Client: The target is a STAS/SEC14 domain-containing protein from Aequorivita: MIQLPLKLIELEFVKIEFYEHYMISTFIEGMILNNEDVYEIQQLAAGFYQDKPFGYISNRVNDYSRNLSPKSYNIQLPTMFAFAIVYKTDTSLRVANFEKFFIKAPFKTFQSLSEAKEWMRELSG

The starting antibody Fv, numbered sequentially along each chain, is: VH: QVQLVQSGAEVKKPGSSVKVSCKASGGTFSIVFYHWVRQAPGQGLEWIGRIFPEFDVTNYNQKFKGRATITADKSTSTAYMELSSLRSEDTAVYYCARGLYSRSRYLAYWGQGTLVTVSS VL: QIQLTQSPSSLSASVGDRVTITCSASSSINYIYWYQQKPGKAPKAWIYYTNKLASGVPSRFSGSGSGTDYTLTISSLQPEDFATYYCQQTDGPSFTFGGGTKVEIK

Backbone model:
């Protein structure tokens, strides 16, 4: 069964799908991310979910560059109950393992989006 | 065609507040960012802040934090910027501007501007 | 905040001249945006992502740069190009503009 998102937002560097209990960010090929791009996603997540718990899926099916400082990870929403990364490359996995150090929520990596979605449903229900 | 139509010119006394409106038409209102930019006479452009109307997510230039309030009304497709505790140096043309759906930080569309004059 | 310094603040040039405007950032940024403004009018989007021309912008305009140093170039100045040009960055929490460069007819 295909579940449609409650809201879809497309920005210059990311497509964001909001579901009832989790969201999915899909990053655009070839974009350079900075601290303010990460913060913008966090602001939109807070705007949609407000006080409701939610899971976050970073869907990294495209290669992109990151120009981030460690401080970009200090701004984590208190209601985020899980952080998942879907990776396609060894490079993306190595970046994910570095980021795990800064993420305070339960953290997992997956090779498929469907596995990440299943994990989020298990944690929310 | 996307159009941004702003409210008319205003004359205000120091210490008062002004609220400028920006009515959008010809496109999607709630899922794009609206920005406010001002220009004092003979001066350059100064970014005030922005709003994402769907979620009321706002960002402000630190210079205006505490004095500027940016809001939006989805039912009327109108963005607002209110500036309080006005001073003579707040005399400026105030512009609203809109990003593209896929280029939210790129100010593709601009309103005609609203002159706010602060004088005693 | 990231500060942008434009040079020169003004210049006089003749039709047909090559004009170069610079924009320097106080710290490294990923992209610069440029706007054209004529007297009494709202600014117009001109160049995005450093080197991409907005719709309707003539090919005599180009942008280049990286890190802290960016340029806007007009290869052969035309009468309609006399305006003020502003750069803008969107890497910081405030989307600051440069001070502007006024291009005047000689």
């Amino acid at each position: 069964m295909i579940q449609l998102p409650l809201k879809l937002i497309e920005l210059e560097f990311v497509k964001i799908e909001f579901y009832e209990h989790y969201m999915i960010s899909t990053f655009i090929e070839g974009m350079i991310l900075n601290n303010e791009d990460v913060y913008e996603i966090q602001q939109l997540a807070a705007g949609f979910y407000q006080d409701k718990p939610f899971g976050y899926i970073s869907n990294r099916v495209n290669d992109y560059s990151r120009n981030l400082s460690p401080k970009s990870y200090n701004i984590q929403l208190p209601t985020m109950f899980a952080f998942a990364i879907v990776y396609k490359t060894d490079t993306s996995l190595r970046v994910a393992n570095f980021e795990k150090f800064f993420i305070k929520a339960p953290f997992k990596t997956f090779q498929s989006l469907s596995e990440a979605k299943e994990w989020m449903r298990e944690l929310s229900g | 065609q996307v159009q941004l139509v702003q409210s008319g010119a205003e004359v205000k006394k120091p210490g008062s507040s002004v609220k400028v409106s920006c009515k959008a038409s010809g496109g999607t209102f709630s899922i794009v960012f609206y920005h406010w930019v001002r220009q004092a006479p003979g001066q350059g452009l100064e970014w005030i802040g922005r709003i994402f109307p769907e979620f009321d997510v706002t960002n402000y230039n630190q210079k205006f934090k505490g004095r500027a309030t940016i809001t939006a009304d989805k039912s009327t497709s109108t963005a607002y910027m209110e500036l309080s505790s006005l001073r003579s140096e707040d005399t400026a043309v105030y512009y609203c501007a809109r990003g593209l759906y896929s280029r939210s930080r790129y100010l593709a569309y601009w309103g005609q501007g609203t002159l706010v004059t602060v004088s005693s | 905040q990231i500060q942008l310094t434009q040079s020169p603040s003004s210049l006089s040039a003749s039709v047909g001249d090559r004009v170069t405007i610079t924009c320097s950032a106080s710290s490294s940024i990923n992209y610069i945006y440029w706007y054209q403004q004529k007297p009494g009018k709202a600014p117009k989007a001109w160049i995005y992502y450093t080197n991409k021309l907005a719709s309707g912008v003539p090919s005599r305009f180009s942008g280049s740069g990286s890190g802290t140093d960016y340029t806007l170039t007009i290869s052969s100045l035309q009468p309609e190009d006399f305006a003020t040009y502003y750069c803008q960055q969107t890497d910081g929490p405030s989307f600051t503009f440069g001070g502007g460069t006024k291009v005047e007819i000689k």

Consultant: Every structure and outcome here is a computed prediction, with no binding measurements behind it.

Client: What happens to binding with VH R50G and E54L plus VL D91L?

Consultant: Predicted binding deteriorates sharply. The edits remove salt bridges from VH Arg50 to target Glu40 and VH Glu54 to target Lys7, and VL Asp91's hydrogen bond to target Asn34. Glycine and leucine cannot replace these, and no reliable complex emerges.

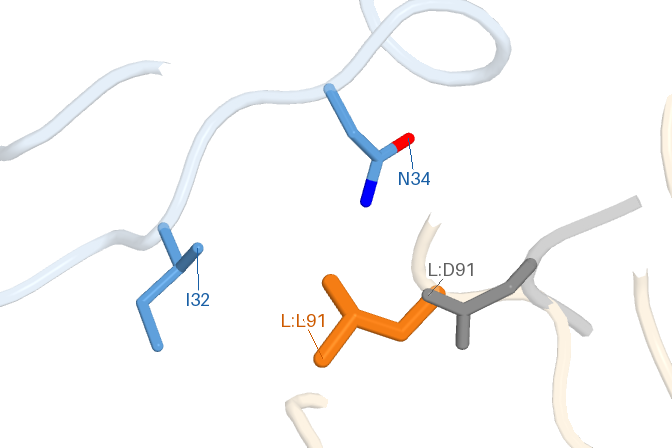
VL D91L near target Ile32 and Asn34, with the old side chain gray, the new one orange and target residues blue. Dashes in these pictures mark polar contacts in a single prediction; some don't hold up in repeat predictions, and the text doesn't count them.

Client: Would VH F52M, E54Y and R103N with VL D91G strengthen the grip?

Consultant: No, the modelled grip weakens greatly, leaving the binder's position uncertain. VH Phe52 loses the ring that lies against target Ile9 and Leu44, and VH Tyr54 lacks the charge to pair with target Lys7. Either could matter.

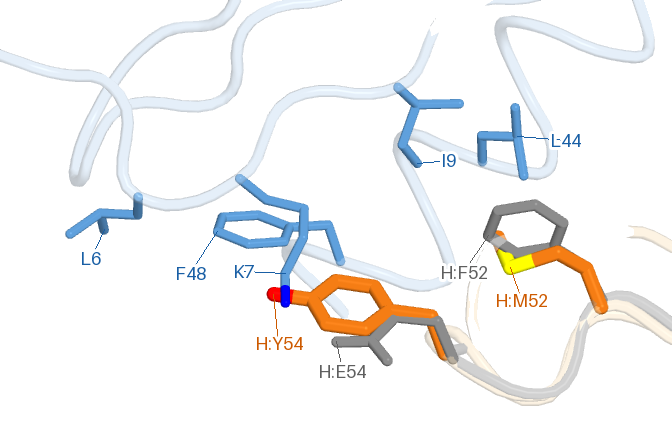
VH E54Y and F52M overlaid on the parent's pose, near target Lys7, Ile9 and Leu44.

Client: Briefly, what follows from VH F33E and R50H with VL Y33F and P93G?

Consultant: A predicted decline. The binder sits differently, and VH positions 33 and 50 both lose target Glu40, while VL position 93 loses target Glu36. Glutamate plausibly suits this acidic surface poorly.

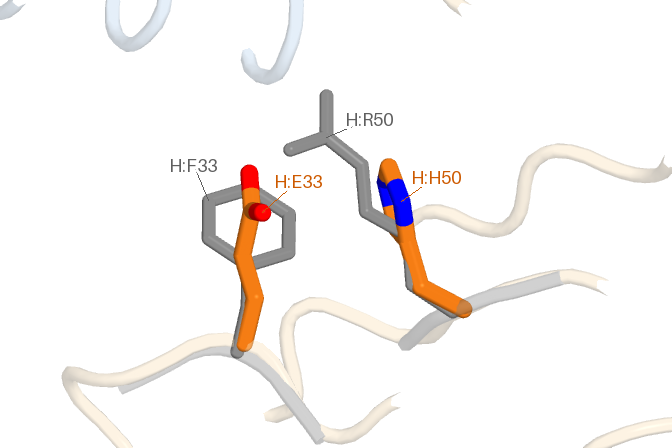
VH F33E and R50H, with the parent overlaid on the new pose.

Client: What is the net effect of VH F33W and Y101P with VL Y31N and T90R?

Consultant: A predicted gain, so this mutant becomes the parent sequence. VH Trp33 still rests against target Glu40, adds a hydrogen bond to it that phenylalanine's ring cannot make, and reaches target Gln43. VL Asn31 hydrogen-bonds to target Asn34. These gains may outweigh VH Arg50's lost salt bridge as the binder shifts, though no edit is isolated.

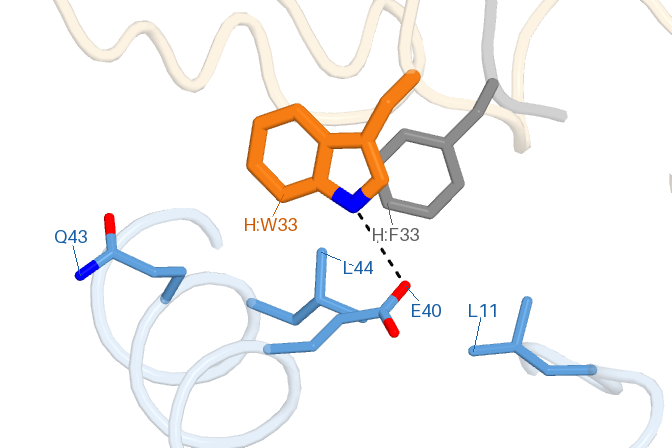
VH F33W near target Leu11, Glu40, Gln43 and Leu44.

Client: What is your verdict on VH F55H and R103H with VL Y49K?

Consultant: Very unfavourable; computed binding plunges, with no dependable pose. VH Phe55 normally nestles among target Lys7, Ile9, Phe18, Leu44, Gly47 and Phe48. Polar histidine probably fits that largely hydrophobic pocket badly.

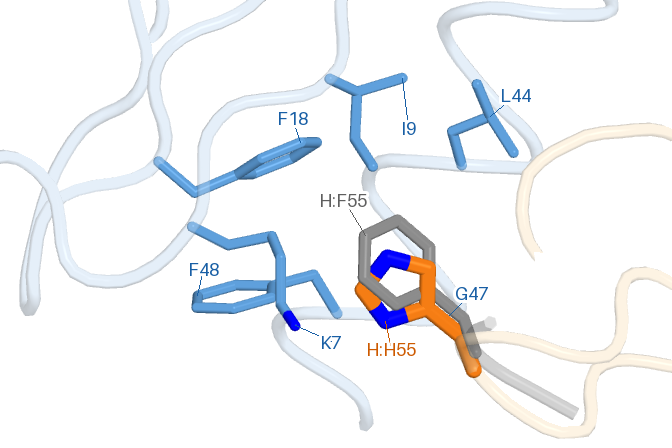
VH F55H overlaid on the parent's pose, near target Ile9, Phe18, Leu44 and Phe48.

Client: What happens with VH R103F plus VL S28K and N30Y?

Consultant: Predicted binding deteriorates greatly. VL Tyr30 lies against target Asn34 and Asn67, but lacks asparagine's hydrogen bonds to target Asn35 and Asn67. VL position 28 also loses its backbone bond to target Lys71. Bulk seems a poor substitute for this polar network.

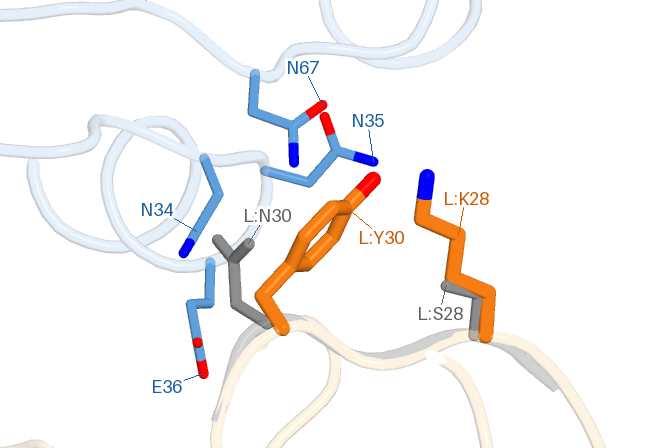
VL N30Y and S28K near target Asn34, Asn35 and Asn67, with the parent overlaid on the new pose.

Client: Would VH W33H, S102R and R103Y with VL R90H tighten the hold?

Consultant: No, it is expected to loosen drastically. Histidine offers less surface than VH Trp33 to target Glu40 and Gln43, and VH Arg102 might crowd target Glu12. Without a trustworthy structure, both explanations are tentative.

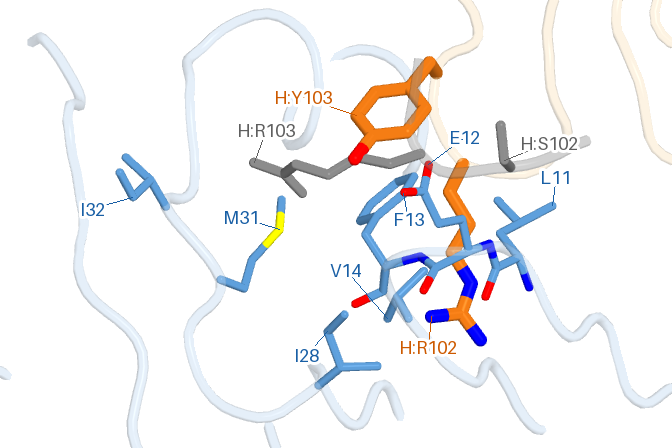
VH S102R and R103Y overlaid on the parent's pose, near target Glu12, Phe13 and Met31.

Client: How would you sum up VH P101Y, S102T and S104D with VL D91N?

Consultant: A steep predicted decline. VH Asp104 brings negative charge beside target Glu40, which loses its salt bridge with VH Arg105, though it gains one with VH Arg50. Neutral VL Asn91 gives up target Asn35 and Lys71. Poorer charge matching is a likely cause.

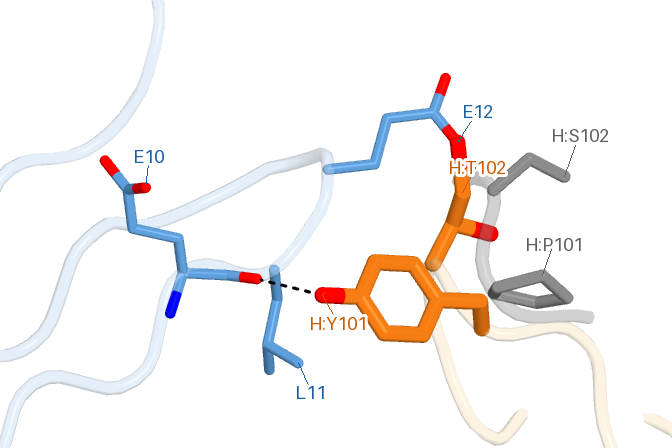
VH P101Y and S102T near target Glu10, Leu11 and Glu12.

Client: What is the net effect of VH R103Q with VL R90S and G92R?

Consultant: A large computed loss. All three original residues only graze the target, so their contacts explain little. Unedited VL Asn30 loses its hold on target Asn35, suggesting an indirect effect.

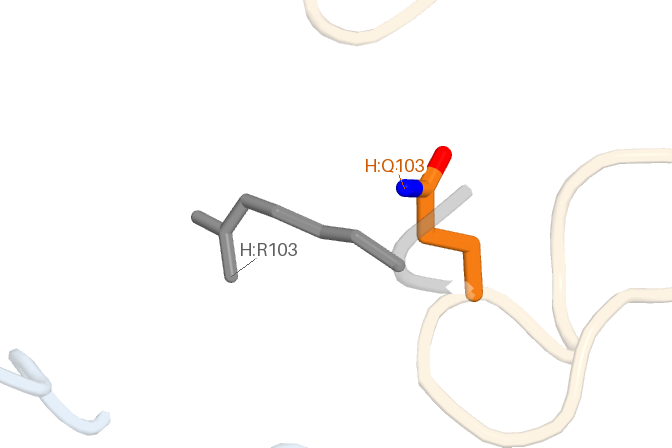
VH R103Q, with the parent overlaid on the new pose.

Client: What verdict would you give VH G99D, S102T and R103K?

Consultant: Favourable; predicted binding rises, and all three enter the parent sequence. VH Thr102 meets target Glu12 as serine does, VH Lys103 stays peripheral, and VH Asp99 has no stable target contact. VH Ile31 newly reaches target Leu11, but the cause of the gain is unclear.

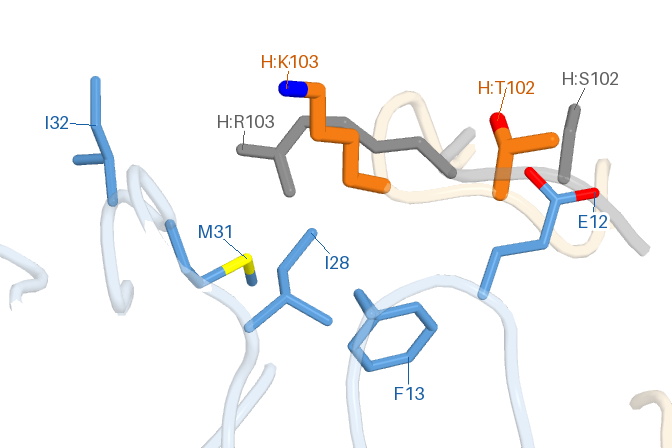
VH R103K and S102T near target Glu12, Phe13, Ile28 and Met31.

Client: What happens with VH Y34W and L100E plus VL S94L?

Consultant: Modelled binding improves, making this the parent sequence. None of these positions steadily touches the target, before or after, so they may reposition neighbours. VH Phe52 regains target Ile9, and VH Lys103's backbone hydrogen-bonds to target Glu12, although some packing elsewhere is lost.

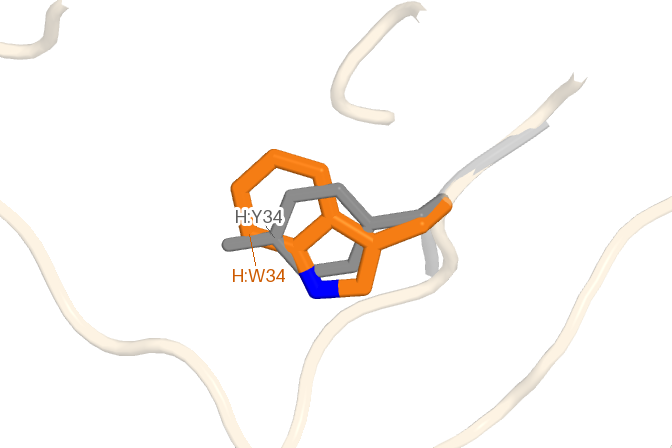
VH Y34W in close-up.

Client: Would VH F52Q, E54P and K103L with VL R90L strengthen the grip?

Consultant: No, the predicted grip is far weaker, with no credible docking. Salt bridges from VH Glu54 to target Lys7 and VL Arg90 to target Glu36 become impossible. VH Gln52 probably also suits hydrophobic target Ile9 and Leu44 less than phenylalanine does.

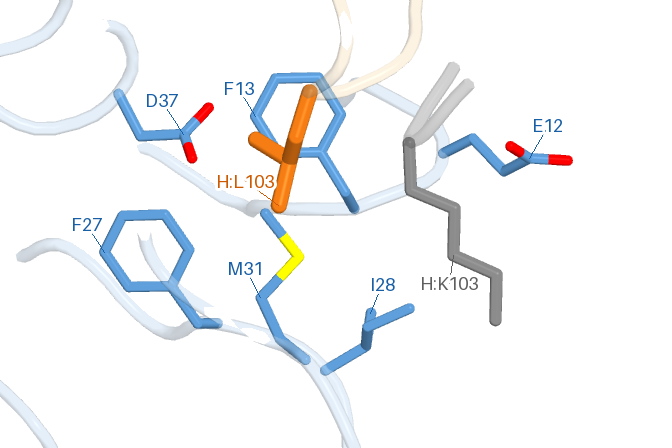
VH K103L overlaid on the parent's pose, near target Glu12, Phe13 and Met31.

Client: In brief, what follows from VH N59S and R105S with VL G92A?

Consultant: A severe predicted decline. VH Arg105 forms salt bridges with target Asp37 and Glu40 and leans on target Phe13 and Glu36; short, neutral serine does none of this. VH Ser59 lacks asparagine's hydrogen bond to target Gln43, and the binder shifts. Both truncations plausibly contribute.

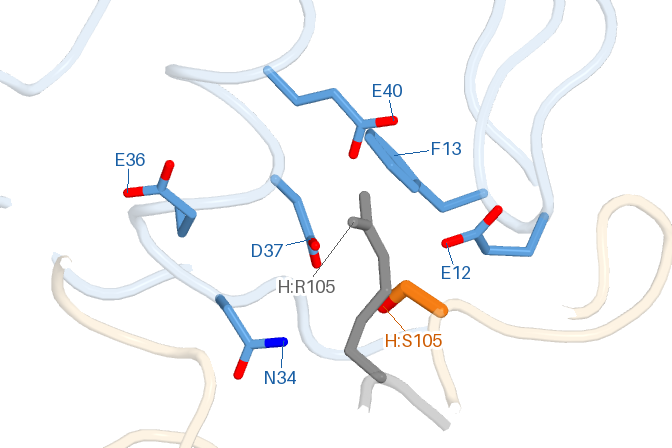
VH R105S near target Phe13, Glu36, Asp37 and Glu40.

Client: What is the net effect of VH F55I with VL N30I, Y33L and R90K?

Consultant: A loss in computed binding. VH Ile55 keeps the pocket contacts except target Gly47. VL Ile30 loses the hydrogen bonds to target Asn35 and Asn67, while target Glu36 loses its bonds with VL Tyr33 and Arg90. The polar losses may matter more.

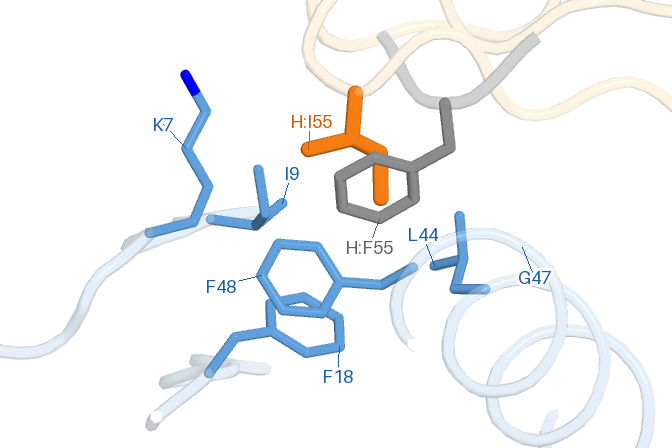
VH F55I near target Ile9, Phe18, Leu44, Gly47 and Phe48.

Client: What is your verdict on VH R50S with VL Y33H and D91E?

Consultant: Unfavourable; predicted binding drops. VL His33 preserves the hydrogen bond to target Glu36. VL Glu91 still bonds to target Asn35 but loses the salt bridge with target Lys71, suggesting that length matters alongside charge. VH Ile31 and Phe52 also lose target Ile9.

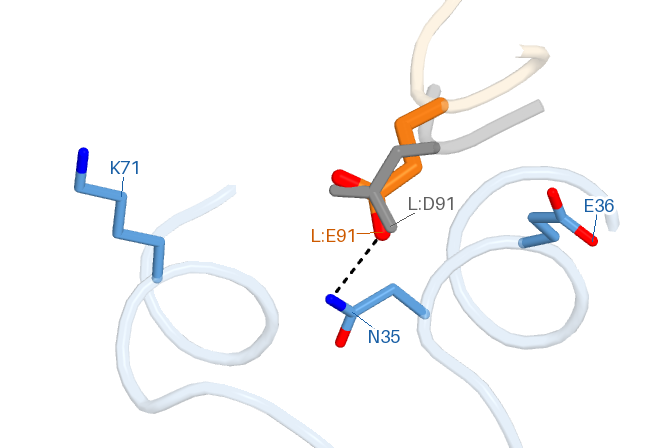
VL D91E near target Asn35, Glu36 and Lys71.

Client: What happens with VH I31W and V57N plus VL G92V and P93Y?

Consultant: Binding is expected to deteriorate badly, and no convincing complex forms. In the parent, VH Ile31 fits against target Ile9 and Leu11, and VL Pro93 against target Gln43. Large aromatic rings may overcrowd those places.

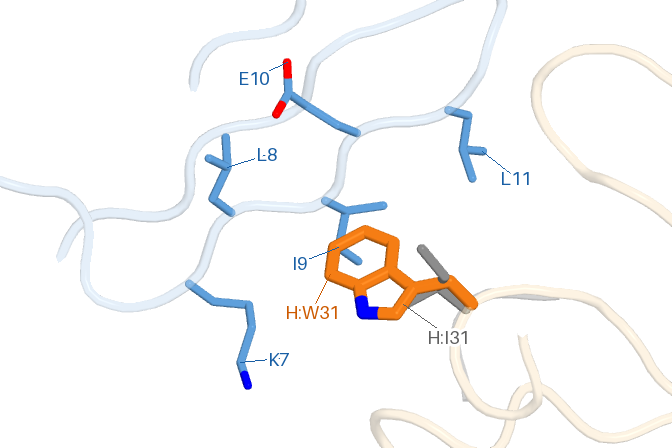
VH I31W overlaid on the parent's pose, near target Ile9 and Leu11.

Client: Which design is best overall?

Consultant: The one carrying VH F33W, Y34W, G99D, L100E, Y101P, S102T and R103K with VL Y31N, T90R and S94L. It is predicted to bind far better than the starting design, through a confidently modelled interface.

Its sequence is: VH: QVQLVQSGAEVKKPGSSVKVSCKASGGTFSIVWWHWVRQAPGQGLEWIGRIFPEFDVTNYNQKFKGRATITADKSTSTAYMELSSLRSEDTAVYYCARDEPTKSRYLAYWGQGTLVTVSS VL: QIQLTQSPSSLSASVGDRVTITCSASSSINNIYWYQQKPGKAPKAWIYYTNKLASGVPSRFSGSGSGTDYTLTISSLQPEDFATYYCQQRDGPLFTFGGGTKVEIK

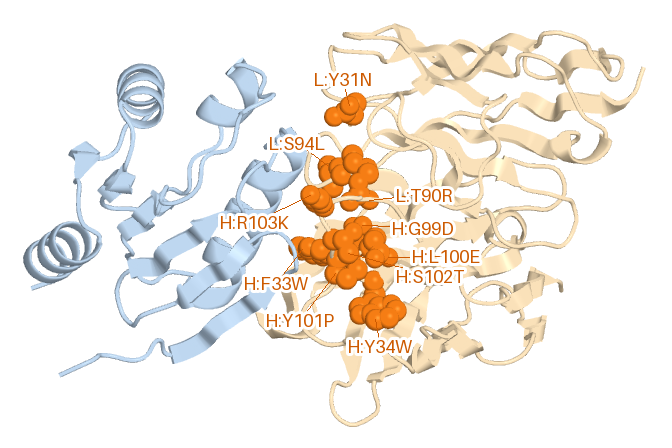
The final complex, with the target pale blue, the binder pale orange and changed side chains as orange spheres.

Client: What does this target want from a binder?

Consultant: The predictions favour hydrophobic side chains, VH Ile31, Phe52 and Phe55, against the patch around target Ile9 and Leu44. For acidic target Glu36, Asp37 and Glu40, they favour positive charges and aromatic hydrogen-bond donors: VH Arg105 and Trp33, and VL Arg90 and Tyr33. Acidic VH Glu54 and VL Asp91 pair with target Lys7 and Lys71. Compact amides, VL Asn30 and Asn31 and VH Asn59, serve the target's asparagines and Gln43.

Because edits come in groups, individual preferences remain inferences. Still, the predictions argue against polar residues in the hydrophobic patch, removing those salt bridges, acids beside target Glu40, and bulky replacements at VL Asn30 or VH Ile31.